Researcher: The target is a bacterial ATP synthase F1 complex delta/epsilon subunit N-terminal domain-containing protein.

Target sequence: MAHKAEQQTQQLSIRAKVYSPFKVYFDDNALSISAVNATGPFDILPRHHNFITLLSPCELLIRTPRGDQKIRISGGIMHVKADKVTVFLDV

Starting minibinder: PTLREELEAILERVKEEGPDDPEIDEIKEYLVSRLVEVADHSKDEDERELMLRSMKKILKLINKKQNN

Structure prediction before any mutation:
């Protein structure tokens, strides 16, 4: 483990949590989240303003340095505040 | 009050006051914080589903009044 090689650079990230009433699907840092609401596709990047929306059926795309994760959803609620993104999924 | 009673009171307020309620943003934030609390601490899947359904219902009502 190379502790000294780990830089404390402020790579912009969001803390994303994706729940359903039955389980947690994602709980980690991410570079961005892409989703769809009633107005169409949108992206959440770091430093996004405060935002809450109802989600349409879509493929939630969570981008991370290790690769993308995709979660097919039927709908839900997304809340964005202070670089935290919380998604509450329908089932 | 119970979670159900609390959510029904909020829904009724939104119905009466509509999107022009000066507290609407604070209501939204409160609902999110409550949903997180229920998701993290409730062992009752029915309670978690109630919270999610009620919040969706309230948010849909807010969105309709703001658009129409």
């Amino acid at each position: 483990m190379a502790h000294k090689a780990e830089q404390q650079t402020q790579q912009l990230s969001i803390r994303a949590k994706v729940y359903s009433p039955f389980k947690v699907y994602f709980d980690d840092n991410a570079l961005s989240i892409s989703a769809v609401n009633a107005t169409g596709p949108f992206d959440i990047l770091p430093r996004h303003h405060n935002f809450i929306t109802l989600l349409s059926p879509c493929e939630l795309l969570i981008r991370t340095p290790r690769g993308d994760q995709k979660i097919r959803i039927s709908g839900g609620i997304m809340h964005v505040k202070a670089d935290k993104v919380t998604v509450f999924l329908d089932v | 009050p119970t979670l159900r009673e609390e959510l029904e009171a909020i829904l009724e307020r939104v119905k009466e006051e509509g999107p022009d309620d000066p507290e609407i943003d604070e209501i939204k934030e409160y609902l999110v914080s409550r949903l997180v609390e229920v998701a993290d601490h409730s062992k009752d899947e029915d309670e978690r589903e109630l919270m999610l359904r009620s919040m969706k219902k309230i948010l849909k009502l807010i969105n309709k009044k703001q658009n129409n």

Modeller: All structures and outcomes here are computed predictions, and none has been checked by experiment.

Researcher: The first candidate is Glu45Arg/Leu59Asn. In the binder's third helix, Glu45 touches target Phe22, and Leu59 rests against target Ile52, Leu54 and Ile77. What happens?

Modeller: It comes out far behind the start in the prediction, with no reliable placement on the target. Putting polar asparagine against a hydrophobic patch is a plausible cause, though Arg45 may contribute.

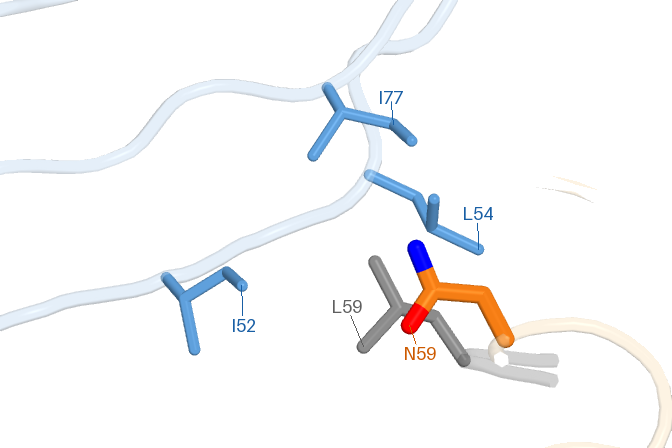
Leu59Asn beside target Ile52, Leu54 and Ile77, with the old side chain gray, the new one orange and target residues blue. The close-ups each come from a single predicted structure, whose polar contacts are dashed; the text counts only contacts that most of the models share.

Researcher: What about Leu7Met/Glu45Val? Binder Leu7, in the first helix, has no stable target contact, while Glu45 touches target Phe22.

Modeller: The pair is predicted to boost binding and becomes the running best. Met7 stays off the interface, and Val45 meets target Phe22. Valine probably suits that aromatic ring better than glutamate, but neither mutation appears alone.

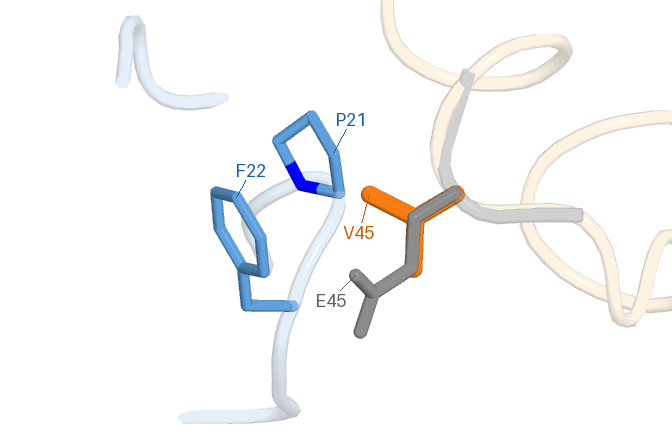
Glu45Val beside target Pro21 and Phe22.

Researcher: And adding Glu49Ile, where the third helix meets target Pro21?

Modeller: That is predicted to strengthen binding greatly, and it is carried forward. Ile49 still touches the proline, whose nonpolar ring likely prefers a hydrophobic neighbour. Binder Glu29 and Asp40 also settle against target His79 and Tyr19, respectively, while binder Leu52 leaves the proline.

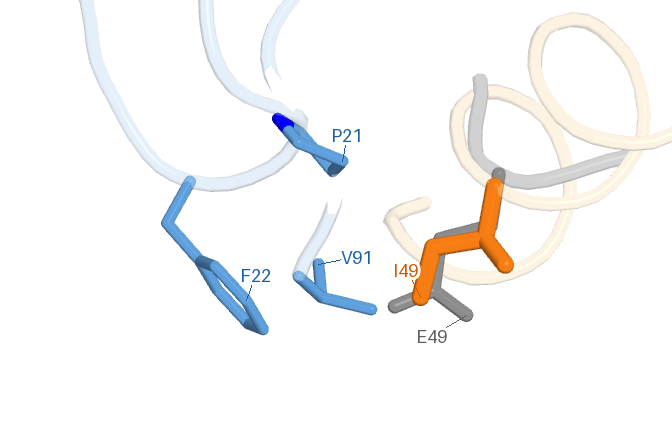
Glu49Ile with target Pro21, Phe22 and Val91.

Researcher: Binder Arg48, on the same helix, touches target Pro21 and hydrogen-bonds to its backbone. How does Arg48Lys fare?

Modeller: It is predicted to weaken binding. Lysine keeps the contact but loses the hydrogen bond, and the packing just gained by binder Glu29 and Asp40 disappears. Arginine's longer reach may help here.

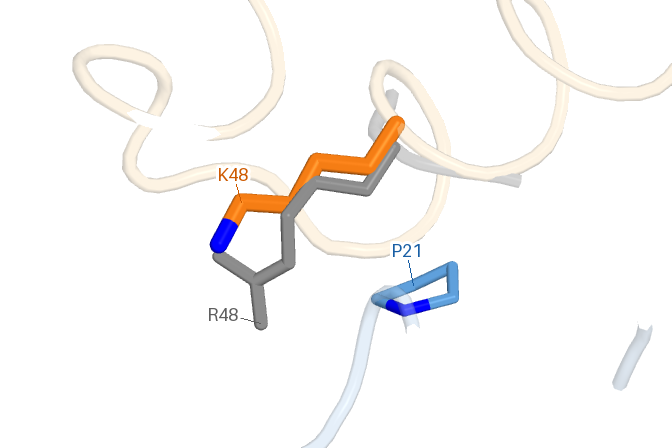
Arg48Lys beside target Pro21.

Researcher: Leu35Lys/Arg48Lys pairs that mutation with one in the second helix, where Leu35 lies against target Phe88. What follows?

Modeller: This candidate falls behind the running best in the prediction. Lys35 still touches the ring, but Lys48 again lacks the backbone bond, and binder Asp40 loses target Lys17 and Tyr19. Since Arg48Lys alone also trails, Lys35 need not be responsible.

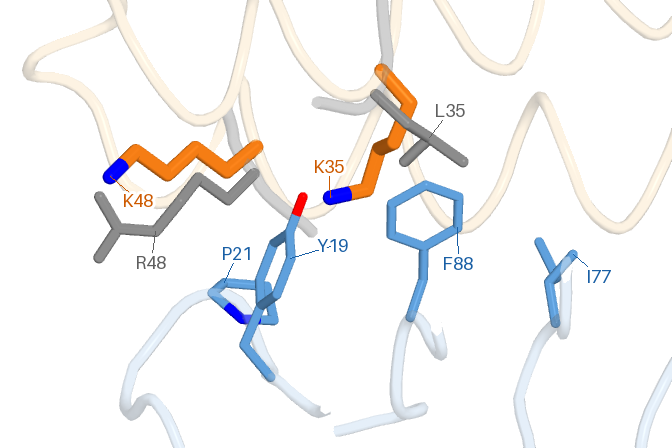
Leu35Lys/Arg48Lys with target Tyr19, Pro21, Ile77 and Phe88.

Researcher: How about Leu35Val/Lys56Leu? Leu35 touches target Phe88. Lys56, in the third helix, lies along target Leu54 and Ile77 and forms a salt bridge with target Asp90.

Modeller: It is predicted to be strongly deleterious. Val35 keeps its ring contact, and Leu56 touches target Gly76, Ile77 and Asp90 but cannot pair with the charge. That loss may matter, even though binder Arg53 now bridges to the aspartate. Binder Asp40 also lets go of target Tyr19.

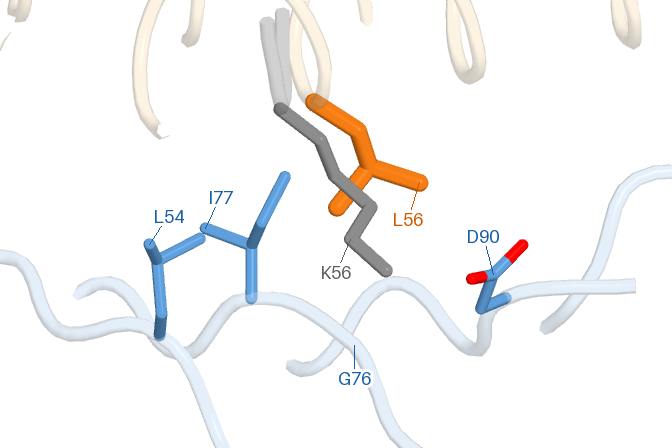
Lys56Leu among target Leu54, Gly76, Ile77 and Asp90.

Researcher: Next is Glu29Gln/Asn63Tyr. Glu29, in the second helix, hydrogen-bonds to target His79 and pairs with target Lys81. Asn63, in the third, only grazes target Leu54.

Modeller: Together they are predicted to diminish binding. Gln29 merely brushes target Ile52, His79 and Lys81, while Tyr63 rests on target Leu54 and hydrogen-bonds to the backbone of target Ile52. Losing the glutamate's interactions probably outweighs whatever tyrosine adds.

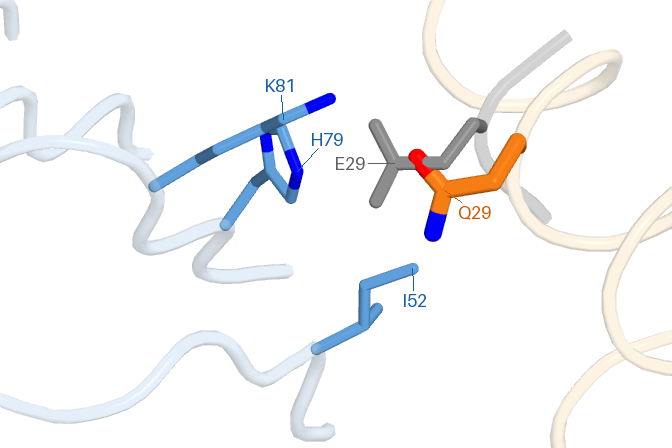
Glu29Gln near target Ile52, His79 and Lys81.

Researcher: What does Val36Glu/Leu52Met do? Val36, in the second helix, and Leu52, in the third, both contact target Phe88, and Leu52 also meets target Ile77.

Modeller: The prediction puts it behind. Glu36 keeps the ring contact, bridges to target Lys84 and hydrogen-bonds to target Thr86. Met52 additionally reaches target Gly76, Leu89 and Asp90. Binder Asp40 loses target Tyr19, however, which may offset those gains.

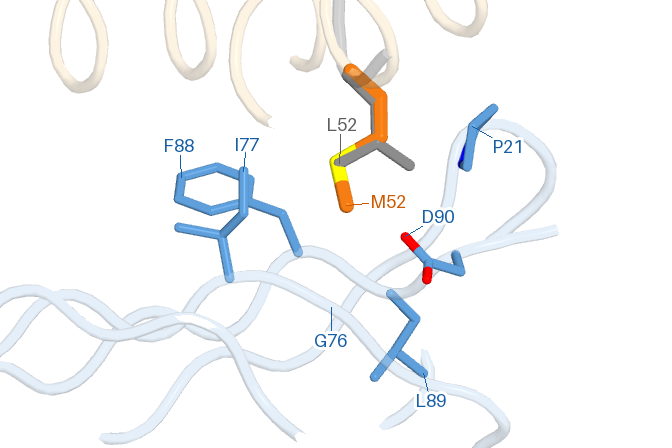
Leu52Met with target Gly76, Ile77, Phe88, Leu89 and Asp90.

Researcher: And Leu35Val/Asp40Ser? Leu35 sits on target Phe88. Further along that helix, Asp40 pairs with target Lys17 and hydrogen-bonds to target Tyr19.

Modeller: Binding is predicted to weaken sharply. Val35 still meets the phenylalanine, but Ser40 makes no lasting contact. Small, neutral serine probably cannot replace the carboxylate, although Val35 could share the blame.

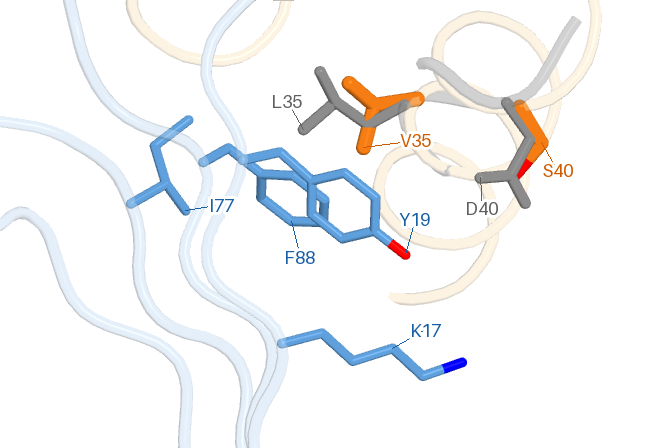
Leu35Val/Asp40Ser with target Lys17, Tyr19, Ile77 and Phe88.

Researcher: Val36Leu/Lys56Ser changes the valine on target Phe88 and the lysine paired with target Asp90. How does it compare?

Modeller: It is predicted to be very harmful. Leu36 reaches target His79, Thr86 and Phe88, while binder Leu35 loses that phenylalanine. Ser56 only skims target Leu54 and Ile77, with no salt bridge. This suggests that lysine's length and charge both matter, without isolating either.

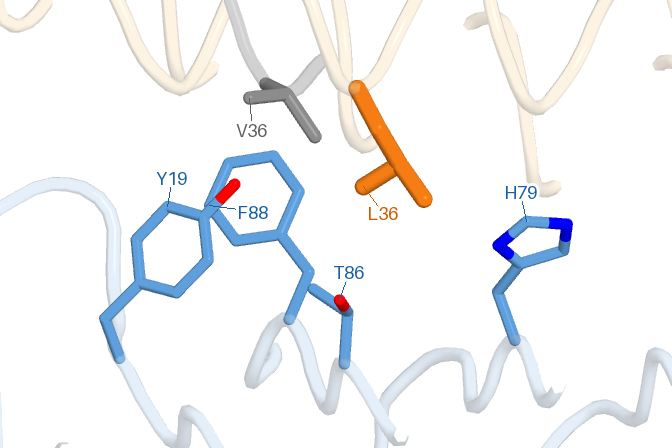
Val36Leu among target Tyr19, His79, Thr86 and Phe88.

Researcher: What of Arg48Leu/Lys56Arg, at the residues bonded to target Pro21 and Asp90?

Modeller: That also comes out far behind in the prediction. Leu48 touches the proline without a hydrogen bond. Arg56 keeps the salt bridge but loses target Ile77, and binder Asp40 loses its bonds to target Lys17 and Tyr19. Retaining the charge at binder position 56 is apparently not enough in this pair.

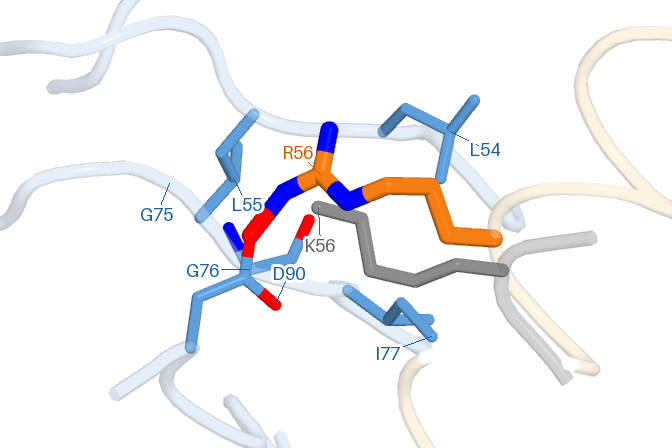
Lys56Arg near target Leu54, Ile77 and Asp90.

Researcher: Consider Glu17Leu/Leu35Ala. Glu17 lies in a binder loop with no regular target contact, and Leu35 touches target Phe88.

Modeller: This candidate is predicted to be beneficial and becomes the running best. Leu17 stays clear of the target. Ala35 still touches target Phe88, now joined by binder Met55, while binder Leu52 trades target Ile77 for Asp90. Alanine may leave its neighbours room to settle, but the same new contacts appear with Leu35Lys/Arg48Lys, so they do not fully explain the gain, and Leu17 may contribute.

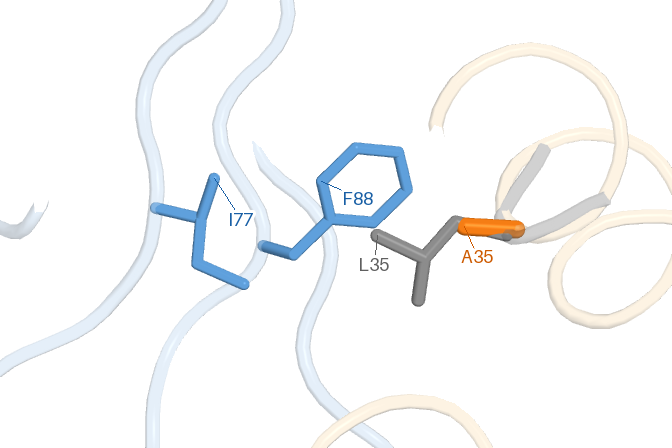
Leu35Ala beside target Ile77 and Phe88.

Researcher: How does Glu29Ala/Leu59Glu fare? Glu29 engages target His79 and Lys81, and Leu59 covers target Ile52, Leu54 and Ile77.

Modeller: It is predicted to diminish binding substantially. Ala29 has no stable partner, and Glu59 retains only target Ile52. Removing a salt bridge and placing a charge against hydrophobic residues could each be costly.

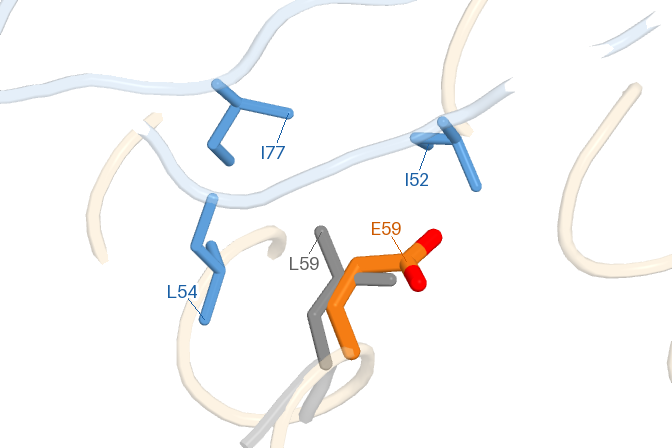
Leu59Glu with target Ile52, Leu54 and Ile77.

Researcher: And Pro1Met, at the binder's N-terminus, which has no persistent target contact?

Modeller: It is predicted to be neutral, so the running best stands. Methionine does not engage the target either, which likely explains that.

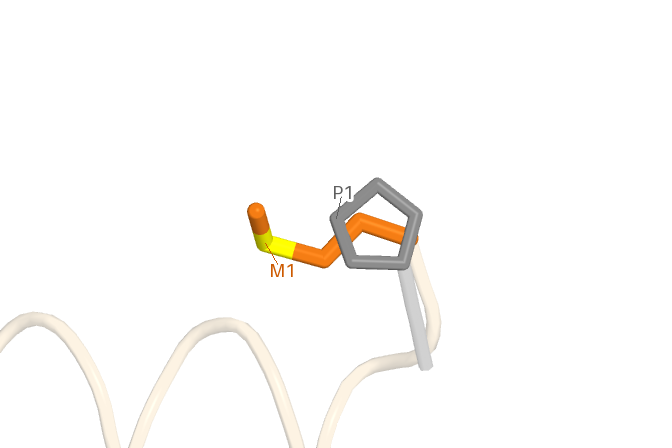
Pro1Met, with no target residue near enough to draw.

Researcher: What about Val36Thr, where valine rests on target Phe88?

Modeller: It comes out about level in the prediction and is not kept. Thr36 lightly brushes target Tyr19, Thr86 and Phe88. Its valine-like shape may be sufficient.

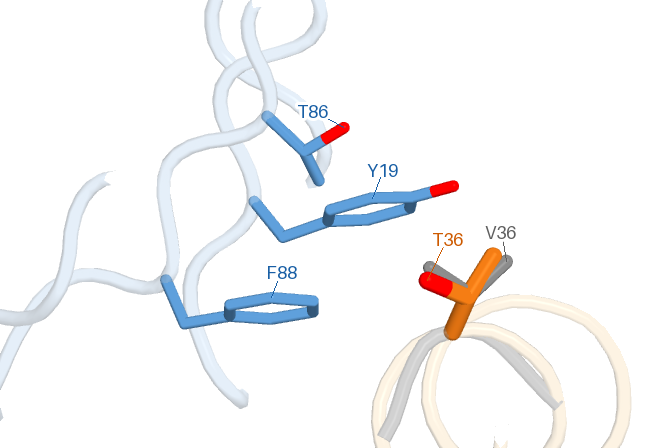
Val36Thr near target Tyr19, Thr86 and Phe88.

Researcher: And Val36Met, at that same contact with target Phe88?

Modeller: It is predicted to be harmless but no improvement, so valine stays. Met36 lies against target Thr86 and Phe88, and binder Leu52 gains target Leu89. The position seems to accept uncharged side chains of different sizes.

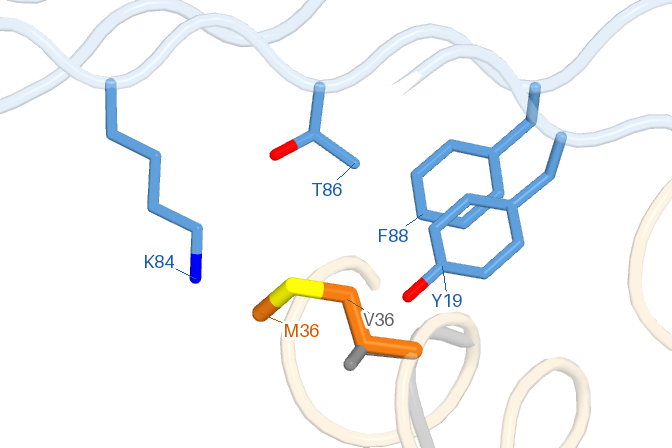
Val36Met with target Tyr19, Lys84, Thr86 and Phe88.

Researcher: What does Arg48Lys/Lys57Arg do? Arg48 bonds to the backbone of target Pro21, while Lys57, on the same helix, has no consistent target partner.

Modeller: Predicted binding is essentially unchanged, and neither mutation is kept. Lys48 touches the proline without the hydrogen bond, and Arg57 stays off the interface. The contacts do not explain why Arg48Lys is tolerated now. Either Arg57 or the changed background might compensate.

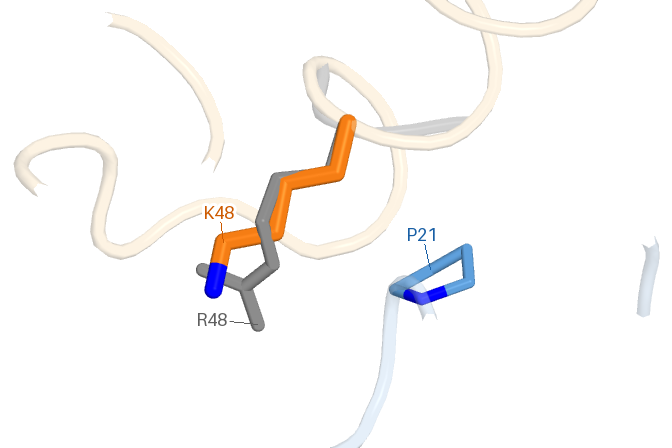
Arg48Lys next to target Pro21.

Researcher: Which design is best overall?

Modeller: The one carrying Leu7Met/Glu17Leu/Leu35Ala/Glu45Val/Glu49Ile, which comes out far ahead of the start in the prediction, with a confidently modelled interface.

Its sequence: PTLREEMEAILERVKELGPDDPEIDEIKEYLVSRAVEVADHSKDVDERILMLRSMKKILKLINKKQNN

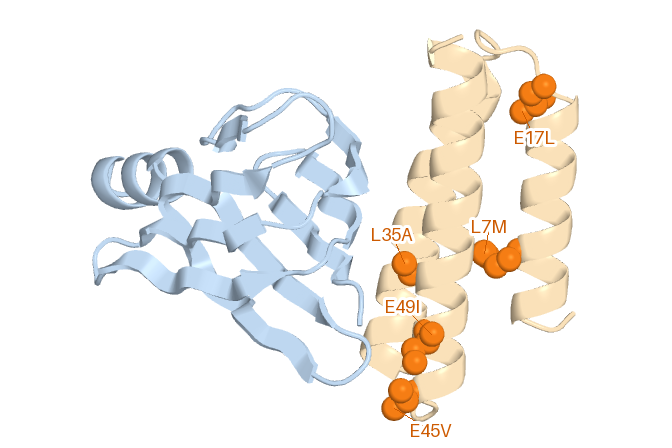
The whole final complex, with the target pale blue, the binder pale orange and side chains that differ from the start as orange spheres.

Researcher: What does this target want from a binder?

Modeller: The predictions favor hydrophobic contacts flanked by matched charges, presented by the second and third helices. The clearest evidence is for binder Ile49 against target Pro21. Paired mutations also point to binder Val45 on target Phe22, Leu59 on target Ile52, Leu54 and Ile77, and a small Ala35 beside target Phe88, a ring that binder Leu52 and Met55 also cover. Binder position 36 accepts valine, threonine or methionine.

Among charged binder residues, they favor Glu29 facing target His79 and Lys81, Asp40 facing target Lys17 and Tyr19, and Lys56 facing target Asp90. Arginine is the safer choice at binder position 48.

They disfavor candidates that remove those salt bridges or put a polar residue at binder position 59, though that evidence comes from combined mutations. Extra contacts alone do not ensure better predicted binding, especially when existing polar bonds are lost.